Swapping side chains in a nanobody against CSEP0104

The target was CSEP0104, a putative effector protein from the powdery mildew fungus Blumeria. The binder was a 113-residue nanobody, numbered sequentially along its chain rather than by an antibody scheme. Every structure and every statement about binding here comes from computation, not measurement.

Target sequence: MFKMRSAHIASLSFIFGFLILESVAEYKCPSQVRIPDSDVETRANEIYSRGVYLDSNRTPGENQIEEIEFYGDSGSGDLAFTGDFSPPFSTSNTYKITVEYSPKKIILTEKNTFVGGNIEAVCKKY

Starting nanobody: DVQLQASGGGSVQAGGSLRLSCVASQNNIDFISMGWYRQVPGSQRERVALIKLDGIIYAGSVEGRFTISRDNAKNSIYLQMNNLKPEDSAVYYCRAFSFGDYWGQGTQVTVSS

Computed backbone of the complex, before any changes:
Amino acid sequence: MFKMRSAHIASLSFIFGFLILESVAEYKCPSQVRIPDSDVETRANEIYSRGVYLDSNRTPGENQIEEIEFYGDSGSGDLAFTGDFSPPFSTSNTYKITVEYSPKKIILTEKNTFVGGNIEAVCKKY
Amino acid sequence: DVQLQASGGGSVQAGGSLRLSCVASQNNIDFISMGWYRQVPGSQRERVALIKLDGIIYAGSVEGRFTISRDNAKNSIYLQMNNLKPEDSAVYYCRAFSFGDYWGQGTQVTVSS
């Protein structure tokens, strides 16, 4: 039996004992943590909107303005915006979200001290 | 910390070929993108070739002549440059991006007429 959760809500409905399940999209990182897609998307959209605004007056070669790190330039077709991400739980790992400008693509990375895996790695969306 | 070492530059006559190599010092990094940029004095660096998670991008001026490749076992990327032209003369830099943004020191390519 499932209950509705806030954020990207998995809703739970009962009809004559019939269970209706909705899946919740998540990112899974090498440390095995799972991060709801909604938390990543919310922060990614903030980073994207602010990055696009700041880029309009950015001097090529400025790598950081406010909290936004800039990768590439619009003229070279490799423009991306990176910002910090705070997951909804306590952790010693650090996270960044990179949003590619065009086409828009959200990439979540984890920096961890996990032995036996990559210490800087792309989290996978499921 | 990740260090990138680029090599393989040199002087060649127009029509010649060169192969650039870039070795990353760490093999435990998932790079979002890796590639080659070039710069002539007084100009901004320009993207030559980039391997992204979902594809490869070339500058229009080098497409069909240059080929980027990646060898994960050797923790390296390569740029095969064929049919070189004088306008390809530049310092070539390898770049890798993940949690951080890493640049090599560059290797000079000089193409004479």

The site lay mostly on the target's strands, taking in Y71, T94 to E100, K105 to K111 and N118 to V122, with S76 to D78 off the strands. Each mutant was compared with the baseline, the best design up to that point.

The first mutant combined N28D in CDR1 with K52D and L53Y in CDR2. N28 had a backbone hydrogen bond to the target's I119, K52 a salt bridge to its E100, and L53 lay against its I107 and V122. Per the model, these swaps probably lowered affinity sharply. No reliable pose emerged. An aspartate facing E100 would turn attraction into repulsion, though the other swaps may share the blame.

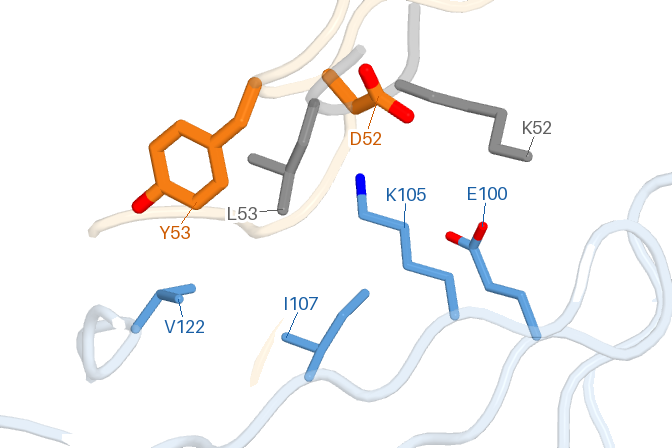
L53Y and K52D near target E100, K105, I107 and V122, with old side chains in gray, new ones in orange and the target in blue. Here and below, any dashes link polar atoms that lie close in one sampled model; the description keeps to bonds found in a majority of the models.

S33V changed a CDR1 serine that hydrogen-bonded to the target's Y71. The predicted affinity exceeded the baseline's, and the swap was kept. Valine rested against Y71, while the nanobody's Y37 moved its hydrogen bond from target D78 to Y71. The tyrosine may have gained a nonpolar neighbour without giving up a polar partner.

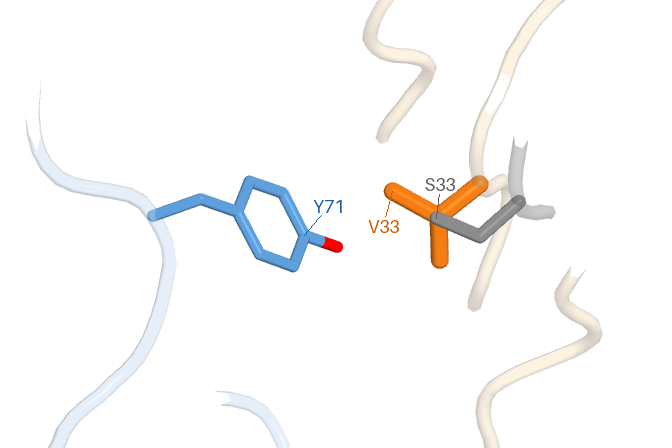
S33V beside target Y71.

G100S added a side chain to a CDR3 glycine that had no steady contact. Computed affinity was maintained, and the baseline stood. The serine only grazed the target's E120, apparently adding little.

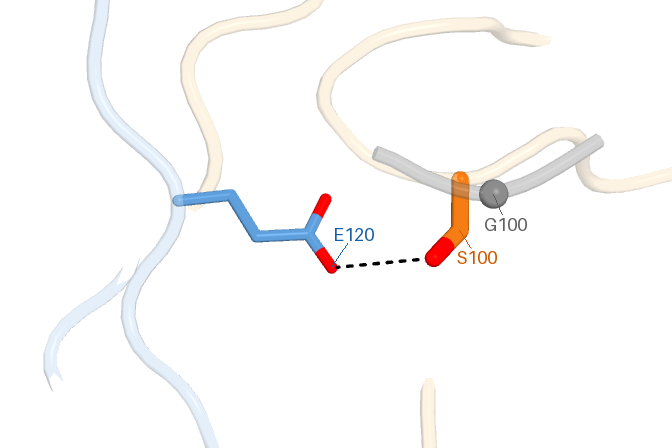
G100S beside target E120.

R95M and F97M came together in CDR3. Both old residues lay against the target's Y71, and F97 also reached its E69 and T82. With these swaps, the modelled binder held the target far less firmly. Both methionines still touched Y71, but position 97 lost its other partners. Removing a positive charge near an acidic surface, or flat groups next to a tyrosine, could each have cost something.

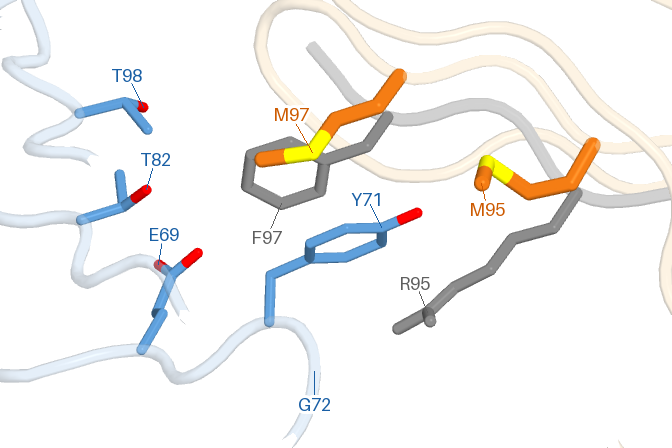
F97M and R95M with target E69, Y71, G72, T82 and T98.

F99D replaced a CDR3 ring nestled among the target's T94 to K96, T109 to K111 and E120. Against the baseline, the prediction came out far worse. The model could not place the nanobody with confidence. Aspartate would probably leave this pocket underfilled and put a negative charge near E120.

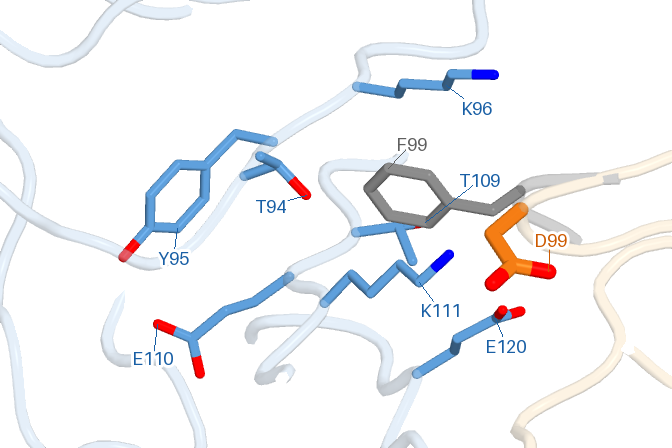
F99D laid onto the earlier pose, among target T94, Y95, K96, T109, E110, K111 and E120.

The next mutant carried D30E, L53V and Y102V, one in each CDR. D30 hydrogen-bonded to the target backbone at E120 and V122, L53 touched target I107, and Y102 brushed E120. This variant's predicted binding was much weaker than the baseline's. With no dependable pose, there were no contacts to show which swap mattered.

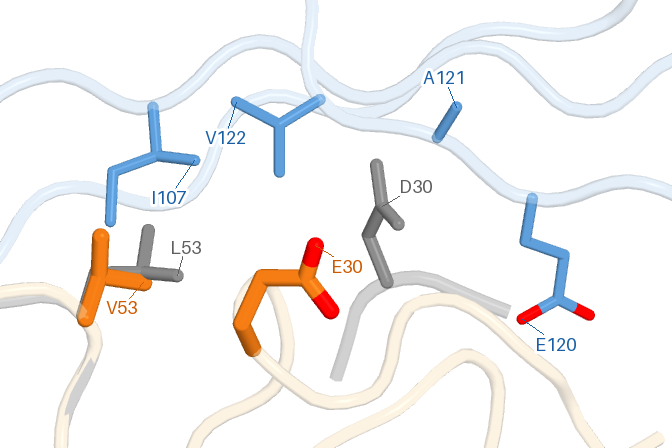
D30E and L53V laid onto the earlier pose, near target I107, E120, A121 and V122.

F97R and F99Y changed the phenylalanine against target E69, Y71 and T82 and the one in the pocket. Per the model, the pair probably boosted affinity, and both went forward. R97 kept contact with Y71, while Y99 stayed in the pocket and gained a hydrogen bond to target T94. Tyrosine plausibly preserved the ring's fit while adding a polar anchor, and arginine may suit the nearby E69, but neither was tested alone. V33 and Y37 lost their contacts with Y71.

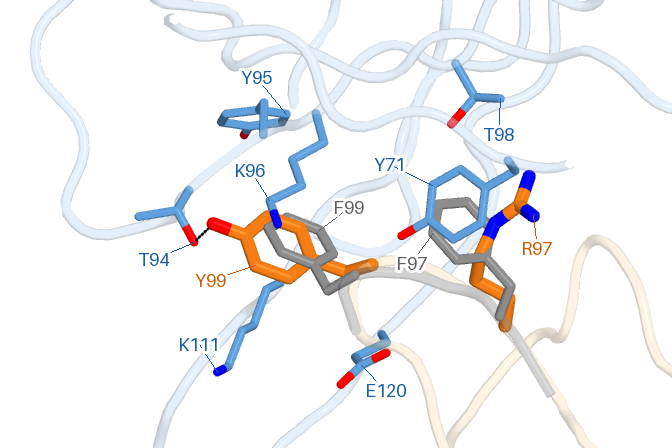
F99Y and F97R with target Y71, T94, Y95, K96, T98, K111 and E120.

S98A removed the hydroxyl from a CDR3 serine that by now merely leaned on the target's E120. The computed affinity roughly equalled the baseline's, so the swap was set aside. Alanine made the same contact, suggesting that the hydroxyl was dispensable.

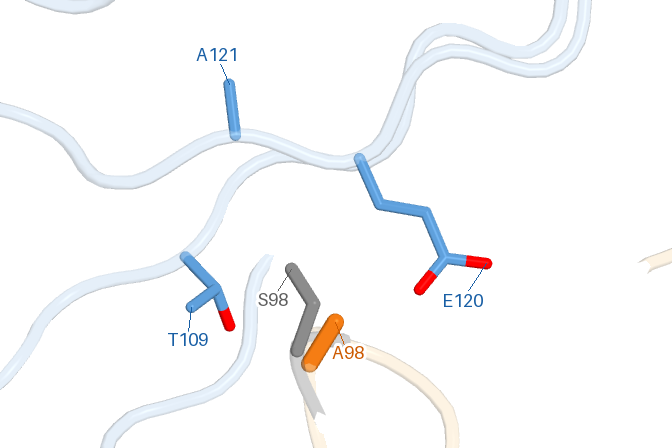
S98A near target T109, E120 and A121.

Y99E replaced the pocket tyrosine, with its hydrogen bond to target T94. Predicted affinity worsened greatly. No convincing pose was found. Glutamate's extra length over aspartate apparently did not make up for the missing ring or the charge near E120.

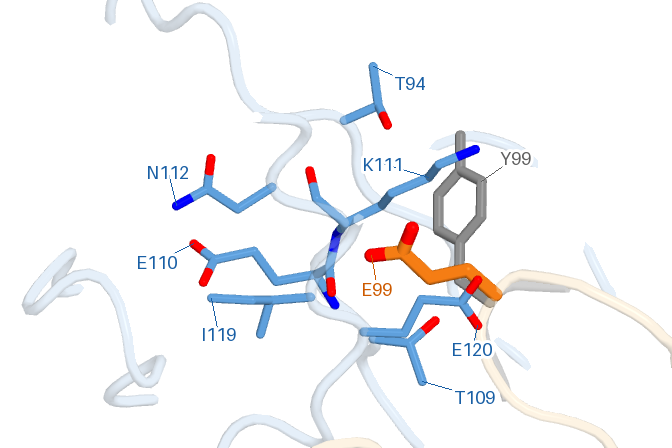
Y99E laid onto the earlier pose, among target T94, T109, E110, K111, N112, I119 and E120.

N28P, S98A and G100S were then combined. All three old residues met the target's E120, N28 and G100 through backbone hydrogen bonds and S98 by simple contact. With these swaps, the modelled binder held the target more firmly, and this became the baseline. S100 added a side-chain hydrogen bond to E120, and A98 stayed against it. P28 made no steady contact, but CDR1 rearranged: Q26 bonded to the backbone of E120, and D30 paired backbone to backbone with target V122. Proline may have favored that loop shape. The other swaps had each been neutral on earlier baselines, but N28P was never tried alone, so the gain belongs to the combination.

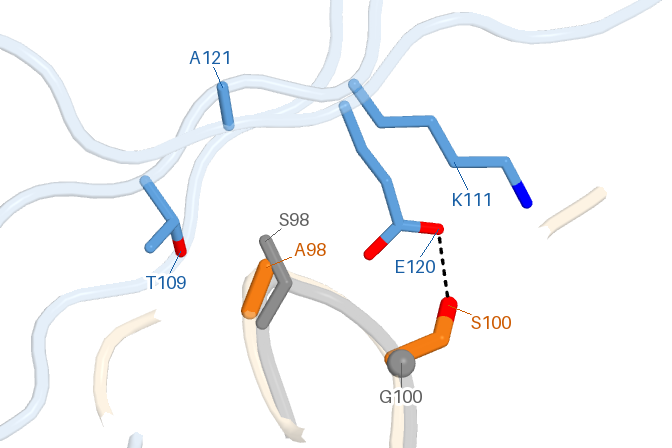
S98A and G100S with target T109, K111, E120 and A121.

Q26Y replaced the CDR1 glutamine bonded to the target's E120 backbone. Relative to the baseline, the prediction was worse. Tyrosine bonded instead to the backbone of target N118 and lay against N118 and I119, while D30 lost its backbone pairing with V122. The bulky ring may have pulled the loop out of register.

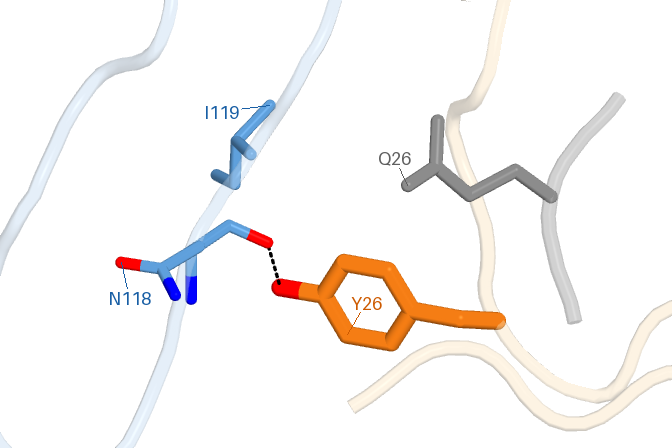
Q26Y near target N118 and I119, with the old binder laid onto the new pose.

D54Y and Y99A changed a CDR2 aspartate salt-bridged to the target's K105, along with the pocket tyrosine. This mutant's computed binding was weaker than the baseline's. Y54 touched K105 and hydrogen-bonded to target E100, while A99 reached only K96. Both the lost salt bridge and the emptied pocket were likely costs, though a pose survived.

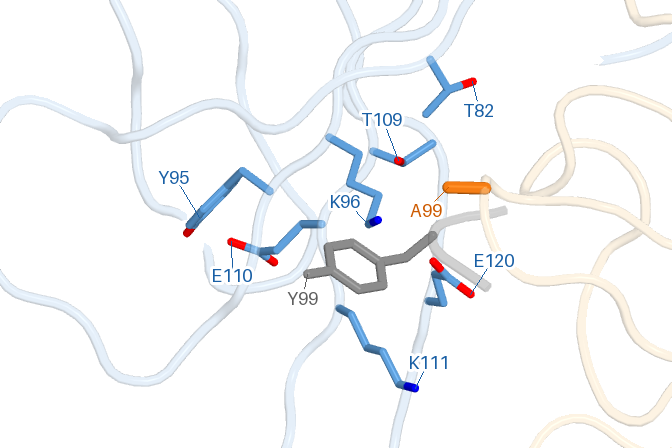
Y99A among target T82, Y95, K96, T109, E110, K111 and E120.

D54E lengthened the same partner of target K105 by one carbon. Per the model, it probably did not alter affinity, and it was not kept. The salt bridge persisted, suggesting that charge mattered more than reach opposite a flexible lysine.

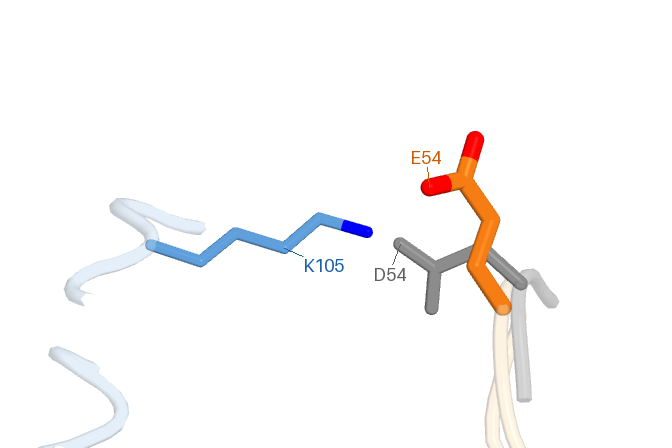
D54E beside target K105.

R95M was next paired with Y99N, changing the arginine against target Y71 and the ring in the pocket. The predicted affinity trailed the baseline's by a wide margin. The complex had no trustworthy pose. A small polar amide probably suited the pocket poorly, but R95M had appeared in another poor mutant, so either could be responsible.

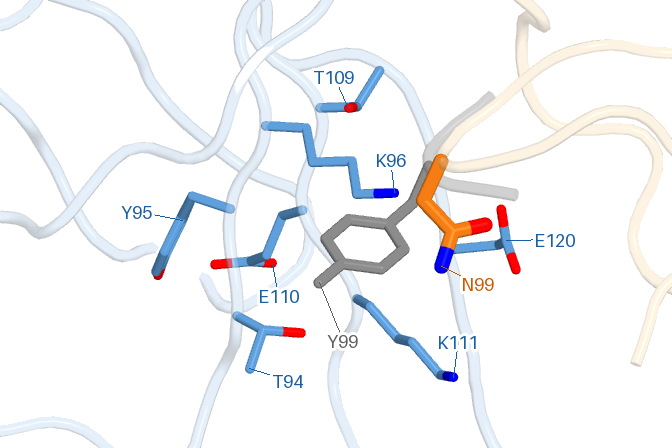
Y99N laid onto the earlier pose, among target T94, Y95, K96, T109, E110, K111 and E120.

Q26K, D54R and I57K introduced positive charges. Q26 had bonded to the target's E120 backbone, D54 had paired with K105, and I57 in CDR2 had rested on D78. Computed affinity worsened steeply. R54 now faced a like charge in K105, K26 only skimmed N118 and I119, and K57 skimmed S76 and G77 without bridging to D78. Each swap gave up a contact, and repulsion probably added to the loss.

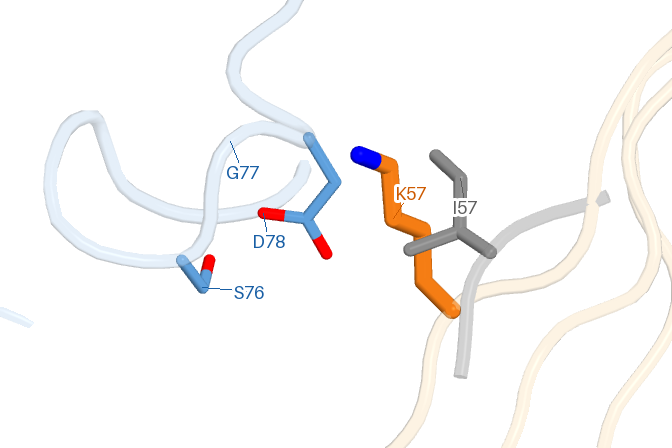
I57K near target S76, G77 and D78.

K52R, I57L and A98K altered the nanobody's partners for target E100, D78 and E120, respectively. With these swaps, the modelled binder held the target much less firmly. No firm pose was obtained, leaving the cause open. The first two swaps were conservative, so crowding by lysine in place of a small alanine is one guess.

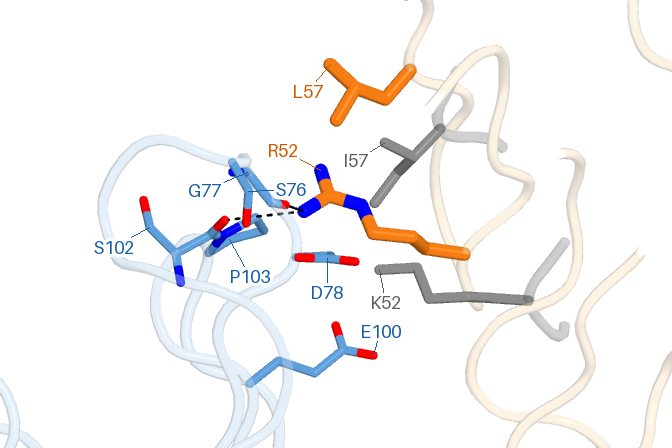
K52R and I57L near target S76, G77, D78, E100, S102 and P103.

The best design overall carried N28P, S33V, F97R, S98A, F99Y and G100S. It was predicted to bind far better than the starting nanobody, with a confidently modelled interface.

Final nanobody: DVQLQASGGGSVQAGGSLRLSCVASQNPIDFIVMGWYRQVPGSQRERVALIKLDGIIYAGSVEGRFTISRDNAKNSIYLQMNNLKPEDSAVYYCRARAYSDYWGQGTQVTVSS

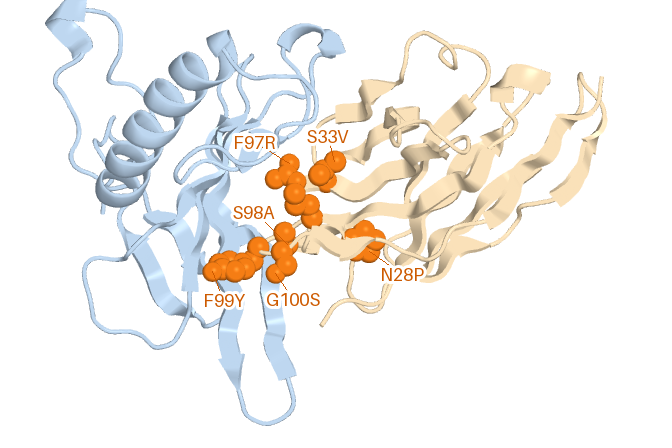
The final complex, with the target in pale blue, the binder in pale orange and side chains that differ from the start as orange spheres.

The predictions favored, above all, an aromatic ring at nanobody position 99, filling the pocket between the target's T94, K96, K111 and E120; the best design used tyrosine. Around target E120 they favored small residues at 98 and 100 and glutamine at 26, with CDR1 pairing to the target backbone at V122. Charges were best matched, with lysine at 52 facing target E100 and either acid at 54 facing K105. Arginines at 95 and 97 covered target Y71, while valine at 33 and proline at 28 came with gains despite making no steady contact in the end. The predictions argued against acids at 99 and tyrosine at 26 and, less certainly because other swaps came with them, against small neutral residues at 99, methionine at 95 and reversed charges in CDR2.